# Side-chain changes in a minibinder against a bacterial PH domain-containing protein

The target, a PH domain-containing protein from Bacillota: MRYYGILPKRKLWVKIAAIALGMLAAYDAYVNGNWFYVPFGLVLIVATFSSRTQVISESGVDIEYRLLGHCFHNNWSYDEILAVHKDSIKSAPNIEIHINKGAINRRFIFSPDDAENVLALIRKSKPGIVIKEVSHN

The starting binder, 74 residues long: NLYFYVQAAAIVLGLKDDPDDEKKVKPIYEAVDLYEKGNKEEAIKKLIKIIKENEDNDEVLLLAITVLFAIKQD

Predicted starting complex, target first:
């Protein structure tokens, strides 16, 4: 069973503005010899044509990046996961699930129904894992 | 203007979508401000610290490395 995290959609005008700024950086380099902004231009264009998917499944916790027909996975197996934290408040009515692998954390957002199923899947896949509610002082 | 490009990259990378992510980006804006004021070496030191402290966030790392690279090649 595969559960997809909720991601904000990037608006069209943001994409157009990013491409325009990237083209402006390239123009400035070509016409004026100013290469200072080219690294940002590259980031803006590449990020605009990429997509990101967040998946929790029986096989692990994955972030998939897709660029120009190529798919890149950054998967954490359940053996690597040390802790899980649940935040019911920050993204209400949706539930935040924070997956910890030592110094590295991944934040996922699910509907309340999906979050219930995701937590059950995590408990089944890594028995004995501690799942704690995040404190909001 | 460097500040505008950094803000645009932060938006495209999704770092403005969550208040917690904005807290992670704030030191990068401070480093840009140091550079704009002529404190290039302090900006570099701050960016290196940000990179070391944020190994867990791909988007923050990419933004900080991009700023560092641009500043150092200047």
């Amino acid at each position: 069973m595969r559960y997809y995290g909720i991601l904000p959609k990037r608006k069209l005008w943001v994409k157009i503005a990013a491409i325009a700024l990237g083209m402006l950086a390239a123009y400035d380099a070509y016409v004026n010899g100013n290469w200072f902004y080219v690294p940002f231009g590259l980031v803006l264009i590449v990020a605009t044509f990429s997509s990101r998917t967040q998946v929790i499944s029986e096989s692990g916790v994955d972030i998939e990046y897709r660029l120009l027909g190529h798919c890149f996975h950054n998967n954490w197996s359940y053996d690597e996961i040390l802790a899980v934290h649940k935040d019911s408040i920050k993204s209400a009515p949706n539930i935040e699930i924070h997956i910890n692998k030592g110094a590295i954390n991944r934040r996922f957002i699910f509907s309340p129904d999906d979050a219930e199923n995701v937590l059950a899947l995590i408990r089944k896949s890594k028995p004995g894992i501690v799942i704690k509610e995040v404190s909001h002082n | 203007n460097l500040y505008f490009y950094v803000q645009a990259a932060a938006i495209v990378l999704g770092l403005k979508d969550d208040p917690d992510d904005e807290k992670k980006v704030k030191p990068i804006y401070e480093a840009v401000d140091l550079y704009e004021k002529g404190n290039k070496e302090e900006a570099i030191k701050k960016l290196i610290k940000i990179i070391k402290e944020n190994e867990d966030n791909d988007e923050v790392l990419l933004l900080a490395i991009t700023v560092l690279f641009a500043i150092k090649q200047d």

The binder's first and fourth helices lie against a hydrophobic, helical face of the target that includes Leu21, Phe36, Tyr37, Pro39, Phe40, Val43 and Leu44. Acidic binder residues reach a more polar flank around target Arg52, Tyr65 and Arg107. All structures and binding effects described here are computed predictions, not laboratory measurements.

## Round 1: Y5W + V12Q + V67T + Q73N

In the binder's first helix, Tyr5 lies among target Leu21, Ala25, Tyr37, Phe40 and Leu44, hydrogen-bonding to the Leu21 backbone, while Val12 touches Leu44 and Ala47 and makes a backbone hydrogen bond to Arg10. In the fourth, Val67 meets target Phe40 and Gln73 bonds to the Trp35 backbone.

Together the changes are expected to enhance affinity, and the variant becomes the running best. Trp5 keeps the same hydrophobic neighbours, and Gln12 reaches target Ala18 and hydrogen-bonds to Thr48. The old hydrogen bonds go, and Thr67 and Asn73 make little contact. The larger ring and longer glutamine may fill the surface better, though neither is tested alone.

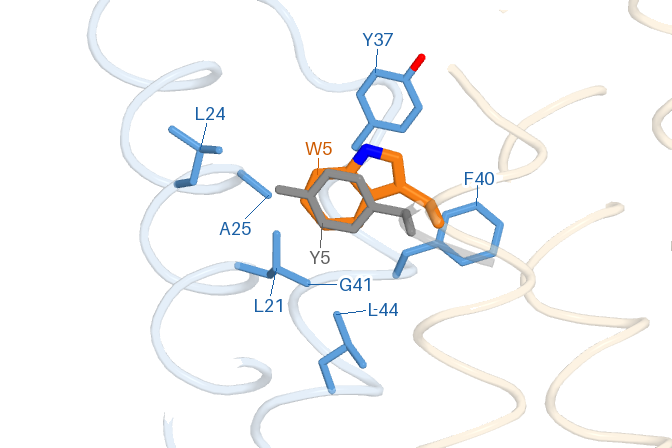
Y5W among target Leu21, Tyr37, Phe40 and Leu44, with the old side chain gray, the new one orange and target residues blue. Each close-up shows one of several predicted models, with close polar atoms joined by dashes; the text goes by what most predictions agree on, which may be fewer bonds.

## Round 2: G14A + D58E + L62Y + I71T

Binder Asp58 hydrogen-bonds to target Tyr65 and Asn74, and Leu62 rests on Val43. Gly14 and Ile71 only graze target Arg10 and Phe36, respectively.

This set is expected to reduce affinity sharply. No reliable binding mode emerges, so crowding by Tyr62 is only one possible cause.

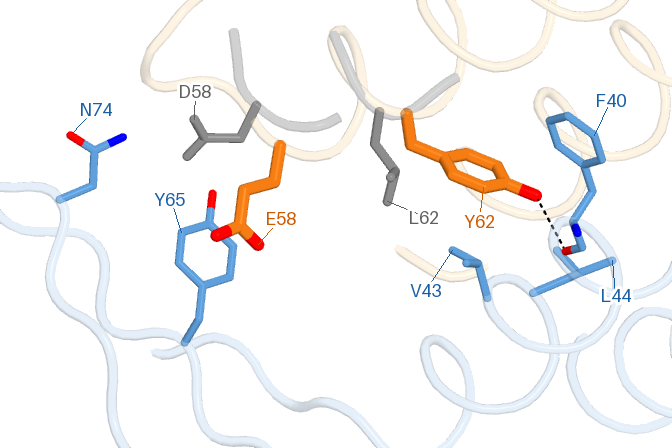
L62Y and D58E with target Val43, Tyr65 and Asn74.

## Round 3: A8L + E59R + F69V

Binder Glu59 forms a salt bridge with target Arg52 and a hydrogen bond with Tyr65. Ala8 brushes target Leu21 and Leu44, and Phe69 covers Pro39.

A large reduction in affinity is expected. Leu8 gains packing, but Val69 nearly leaves Pro39, and binder Asp58 loses its contacts. Arg59 sits close to target Arg52, where repulsion between like charges plausibly contributes.

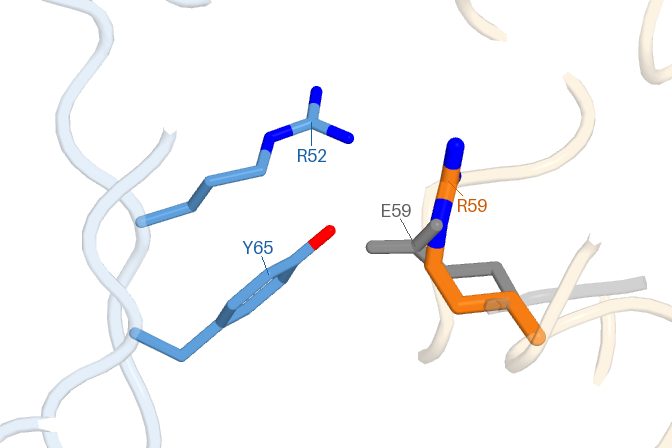
E59R beside target Arg52 and Tyr65.

## Round 4: G14A + E59D + D74T

The changes add a methyl group to binder loop residue Gly14, near target Arg10, shorten Glu59, the partner of Arg52, and replace the terminal Asp74 on Phe36.

Again the variant is expected to reduce affinity greatly, and its placement is uncertain. G14A is shared with round 2, hinting that this loop needs glycine's flexibility, without establishing it.

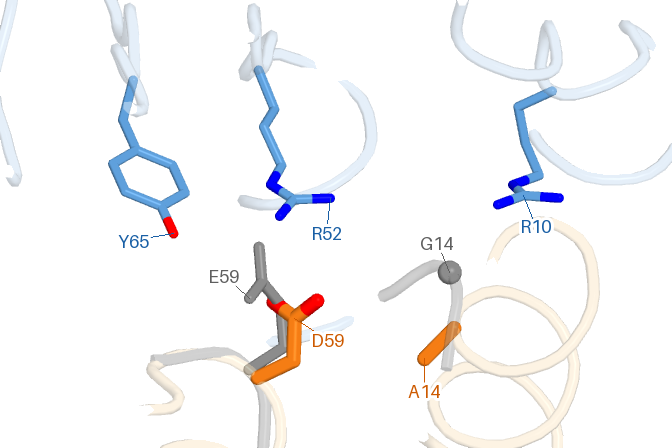
E59D and G14A laid onto the earlier design's pose, with target Arg10, Arg52 and Tyr65.

## Round 5: Q12W + D56Y + T67L + I71K

Binder Gln12 bonds to target Thr48, while loop residue Asp56 pairs with Lys101 and touches Ile104. Thr67 and Ile71 lie at the margins of target Phe40 and Phe36.

The expected loss of affinity is large, and no dependable complex is modelled. Tryptophan may be too bulky at position 12, but the other changes could equally be responsible.

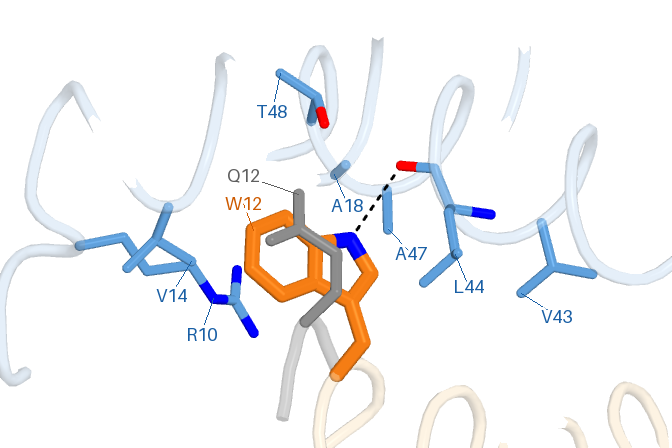
Q12W near target Ala18, Leu44, Ala47 and Thr48.

## Round 6: A8S + D56N + A70N

Polar groups replace binder Ala8, near target Leu21 and Leu44, and Ala70, on Phe36. Asp56, paired with target Lys101, becomes neutral.

These changes are expected to reduce affinity markedly. The Lys101 salt bridge disappears, while Asn70 bonds to the Phe36 backbone and touches Phe40. That bond may not repay the cost of burying an amide against aromatic rings.

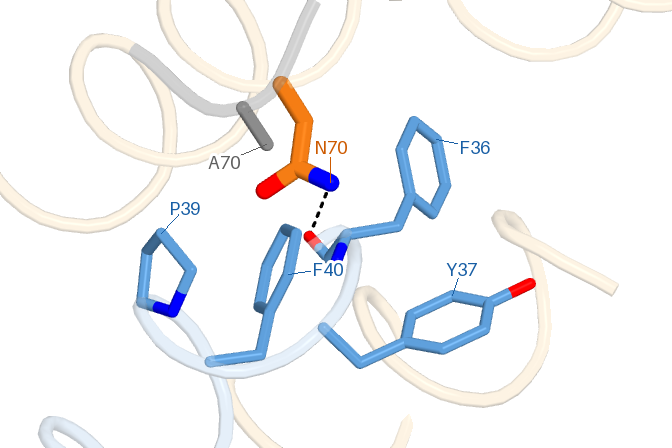
A70N beside target Phe36, Tyr37, Pro39 and Phe40.

## Round 7: D56P + A70V + D74A

Binder Asp56 contacts target Lys101 and Ile104, while Ala70 and Asp74 both lean on Phe36.

Affinity is expected to stay about the same, so the running best is retained. Pro56 makes a backbone hydrogen bond to target Asn74, Val70 spreads across Phe36, Pro39 and Phe40, and Ala74 stays on Phe36. These gains may offset the lost salt bridge and binder Leu62's departure from Val43.

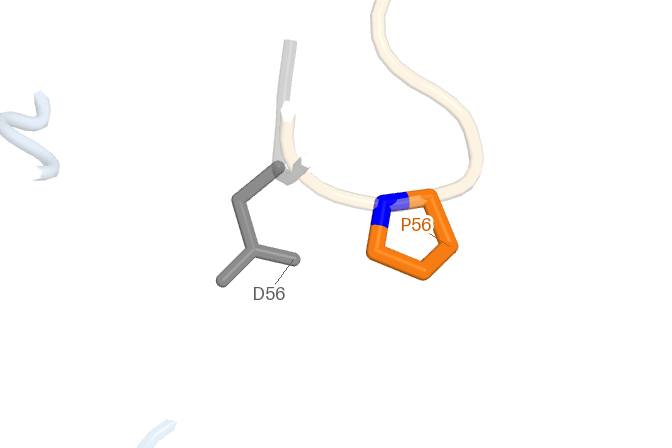
D56P, with the old binder laid onto the new pose and no target residue close enough to draw.

## Round 8: V6S + T67V + F69Y + D74R

Binder Val6 sits against target Phe40, which Thr67 just reaches. Phe69 meets target Pro39, and Asp74 meets Phe36.

The combination is expected to reduce affinity. Tyr69 and Arg74 keep the same partners and Val67 regains Phe40, but Ser6 largely withdraws from it. Losing that nonpolar cover is a plausible cost.

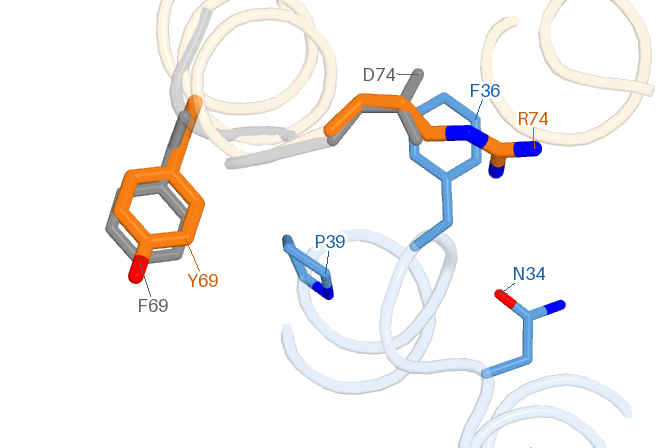
D74R and F69Y with target Asn34, Phe36 and Pro39.

## Round 9: F4V + I11Q + D17Y + T67W

Binder Phe4 lies on target Leu21, and Asp17 touches Pro8 and pairs with Arg10. Ile11 skims target Arg10 and Val14, and Thr67 skims Phe40.

A steep reduction in affinity is expected. The model finds no convincing arrangement, leaving the effects of a smaller residue 4, an uncharged residue 17 and a bulky residue 67 unresolved.

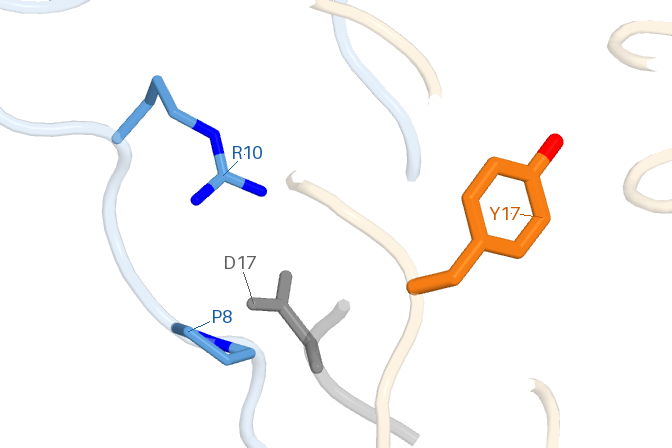
D17Y laid onto the earlier design's pose, with target Pro8 and Arg10.

## Round 10: N1D + L13F + Y35F + D74Q

Binder Leu13 contacts target Val43, Tyr35 and Asp74 flank Phe36, and Asn1 is marginally near Tyr37.

This variant is expected to reduce affinity. Phe13 extends to target Ala47 while binder Leu62 loses Val43, and the other changed positions keep their partners. The ring may displace Leu62, although the contacts offer no clear explanation.

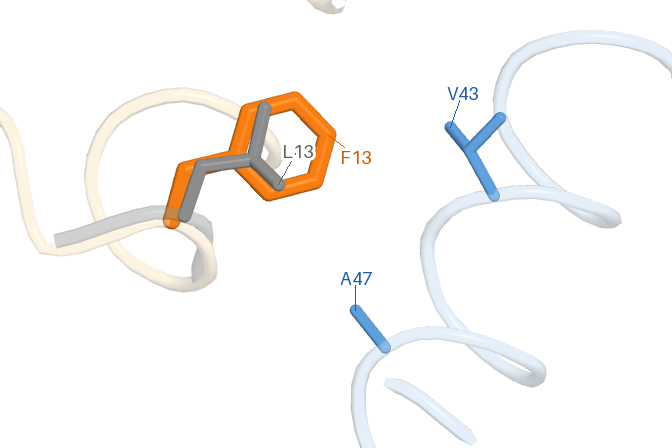
L13F against target Val43 and Ala47.

## Round 11: W5M + I11E + D17N + A70M

Binder Trp5 occupies the patch around target Leu21 and Phe40, and Ala70 touches Phe36. Asp17 pairs with target Arg10, which Ile11 grazes.

Affinity is expected to fall substantially, with no trustworthy pose. Flexible methionine may be a poor substitute for the broad, rigid ring at position 5, though its effect is not isolated.

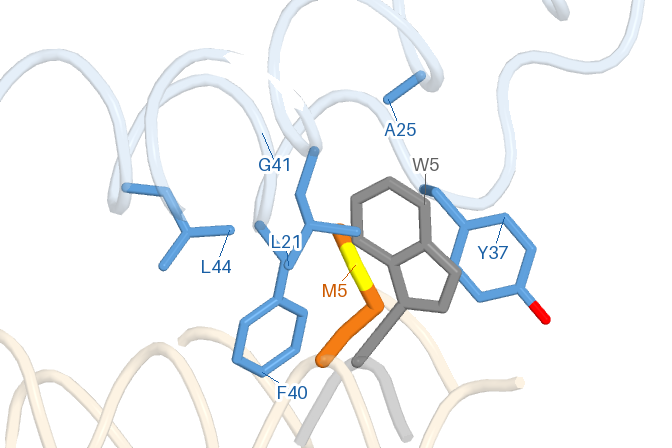
W5M among target Leu21, Ala25, Tyr37, Phe40 and Leu44.

## Round 12: D58S + E59D + F69W + D74Q

Binder Asp58 and Glu59 both hydrogen-bond to target Tyr65, and also engage Asn74 and Arg52, respectively. Phe69 and Asp74 rest on target Pro39 and Phe36.

The changes are expected to reduce affinity. Trp69 and Gln74 keep their partners, and Asp59 keeps the salt bridge, but neither Ser58 nor Asp59 holds Tyr65. Uncovering that ring probably matters.

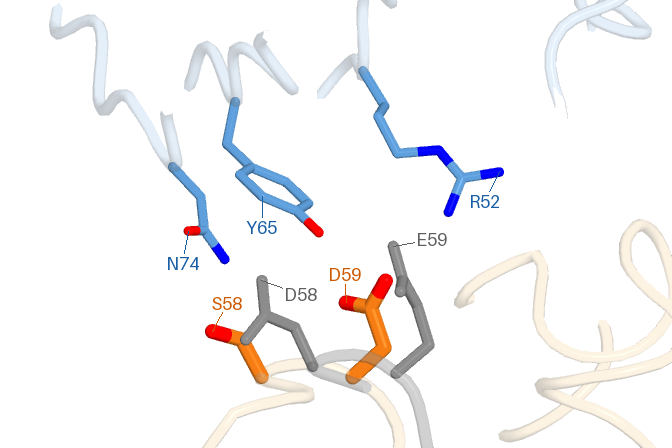
E59D and D58S with target Arg52, Tyr65 and Asn74.

## Round 13: D18N + D56E + D58H + L62F

Binder Asp18 lightly touches target Arg107, Asp56 pairs with Lys101, Asp58 bonds to Tyr65 and Asn74, and Leu62 meets Val43.

Reduced affinity is expected here too. Asn18 settles against Arg107 and Phe62 retains Val43, but Glu56 loses the salt bridge and His58 scarcely reaches either partner. A looser fit on the polar flank may be responsible.

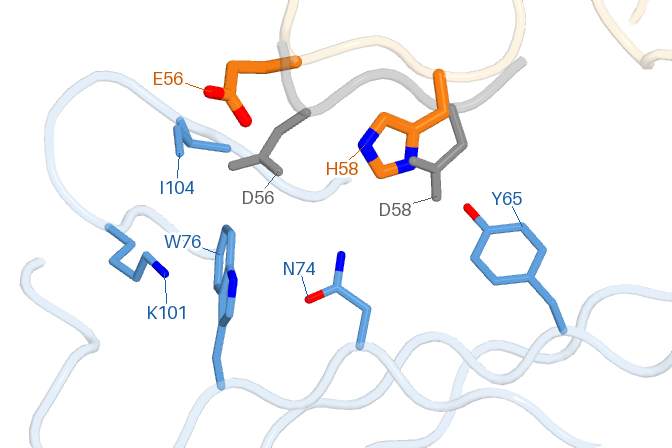
D56E and D58H near target Tyr65, Asn74, Lys101 and Ile104.

## Round 14: Q12M + D56H + L62I + T67Y

The changes affect binder Gln12, bonded to target Thr48, Asp56, paired with Lys101, Leu62 on Val43, and Thr67 at the edge of Phe40.

They are expected to reduce affinity severely, and the binder cannot be placed with confidence. As in round 5, Gln12 is replaced while residue 67 grows, so these effects cannot be separated.

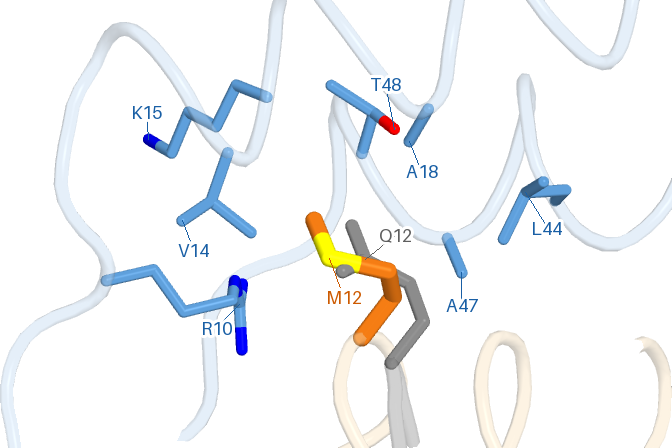
Q12M near target Ala18, Leu44, Ala47 and Thr48.

## Round 15: W5F + D58E + E59D

Binder Trp5 spans target Leu21, Ala25, Tyr37, Phe40 and Leu44. Asp58 and Glu59, both on target Tyr65, exchange side chains.

The expected reduction in affinity is large. Glu58 preserves the hydrogen bonds, but Asp59 leaves Tyr65 and Phe5 no longer reaches Leu21 or Ala25. Since E59D accompanies a milder loss in round 12, the smaller ring is a likely contributor.

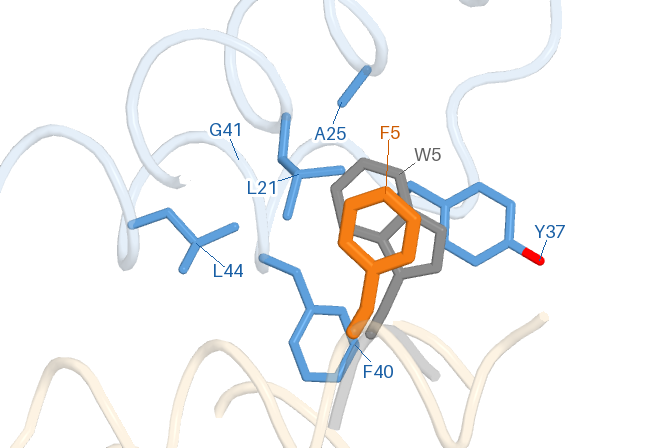
W5F among target Leu21, Ala25, Tyr37, Phe40 and Leu44.

## Round 16: P27E + D58P + T66G + K72A

Binder Asp58 bonds to target Tyr65 and Asn74, and Thr66 contacts Pro39, Phe40 and Val43. Binder Pro27 and Lys72 have no consistent partners.

This set is expected to enhance affinity and is carried forward as the running best. Pro58 nestles against target Tyr65, Leu67 and Phe72, Gly66 makes only slight contact, and Glu27 and Ala72 remain unengaged. Binder Asp17 and Asp56 lose their salt bridges, while Leu13 gains target Ala47. Proline's nonpolar ring may suit this cluster, and glycine may let the helix settle differently, but neither is isolated.

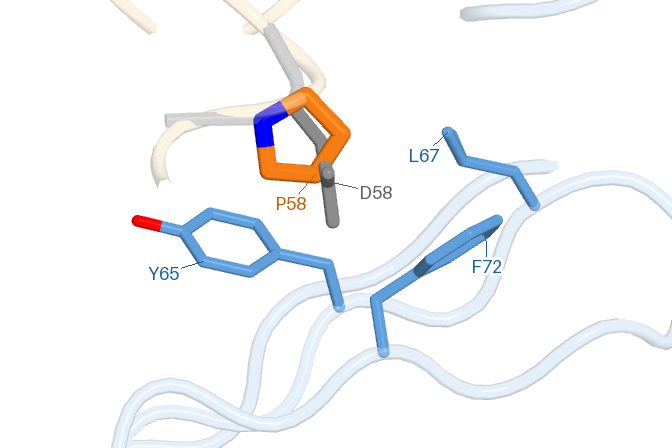
D58P with target Tyr65, Leu67 and Phe72, the old binder laid onto the new pose.

## Round 17: N1F + A9Q + L15Q + E59Y

Binder Glu59 pairs with target Arg52 and touches Tyr65. The others make only glancing contacts with the target: Asn1 with Tyr37, Ala9 with Phe40, Val43 and Leu44, and Leu15 with Arg52.

The variant is expected to reduce affinity greatly. Tyr59 bonds to the backbones of target Ser51 and Arg66, and Gln9 to that of Phe40, while Phe1 and Gln15 contribute little. Binder Leu13 loses Val43, and Asp18 its salt bridge to Arg106. Gln9 may wedge a polar group into the hydrophobic centre.

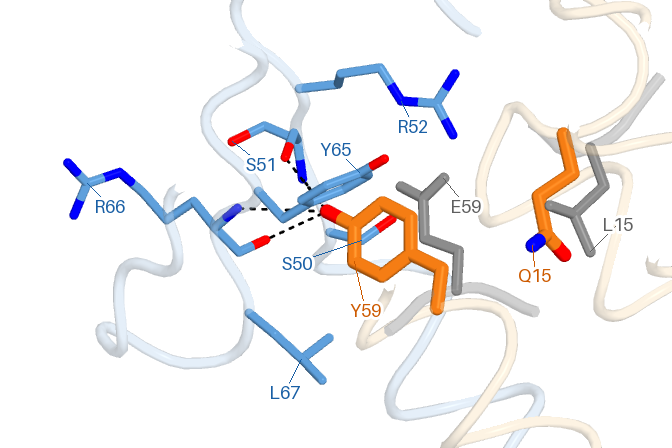
E59Y and L15Q near target Ser50, Ser51, Arg52 and Tyr65.

## Round 18: K16Y + E59H + D74S

Binder Glu59 contacts target Arg52 and Tyr65, Asp74 lies on Phe36, and loop residue Lys16 has no regular partner.

These changes are expected to enhance affinity, giving a new running best. His59 stays on Tyr65 and exchanges the salt bridge for a hydrogen bond to target Ser50. Ser74 keeps Phe36, Tyr16 stays unengaged, and binder Asp18 gains packing on Arg106. A compact polar ring may fit position 59 well, though the credit is shared.

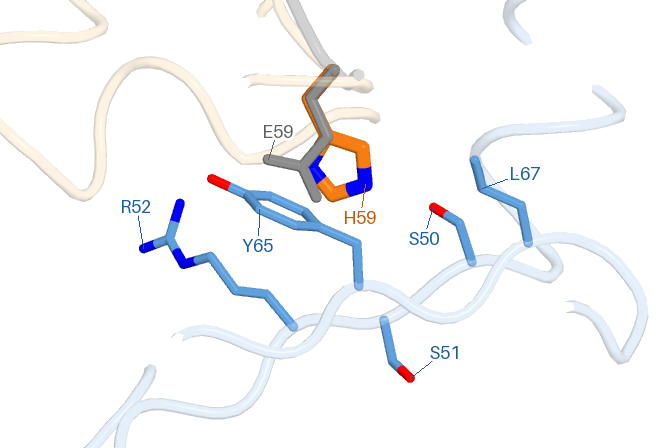
E59H with target Ser50, Arg52 and Tyr65.

## The final design

The best design combines the changes of rounds 1, 16 and 18. Its interface is modelled with confidence, and it is expected to enhance affinity greatly over the start.

Final sequence: NLYFWVQAAAIQLGLYDDPDDEKKVKEIYEAVDLYEKGNKEEAIKKLIKIIKENEDNPHVLLLAIGTLFAIANS

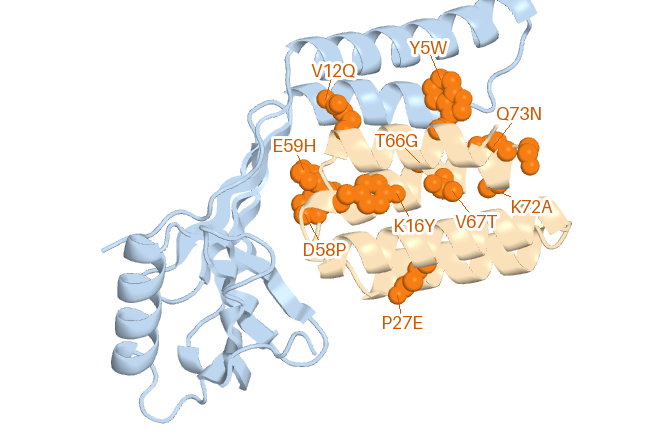
The final complex, with the target pale blue, the binder pale orange and side chains that differ from the start as orange spheres.

## What the target wants from a binder

On the hydrophobic face, the predictions favor tryptophan at binder position 5, spanning target Leu21 to Phe40, with nonpolar support from Leu2, Phe4, Val6, Leu13, Phe69 and Ala70. Glutamine at 12 combines packing with a hydrogen bond to target Thr48.

Around target Tyr65, they favor proline at binder position 58 and histidine at 59, so an acid is not required at either. The final model places binder Asp18 and Asp21 against target Arg106, with Asp21 also pairing with Arg52.

The predictions disfavor a smaller residue at binder position 5, arginine facing target Arg52, polar replacements at 6, 9 and 70, large residues at 67, and replacing Gly14. Every round combines several changes, so these preferences remain inferences about individual positions.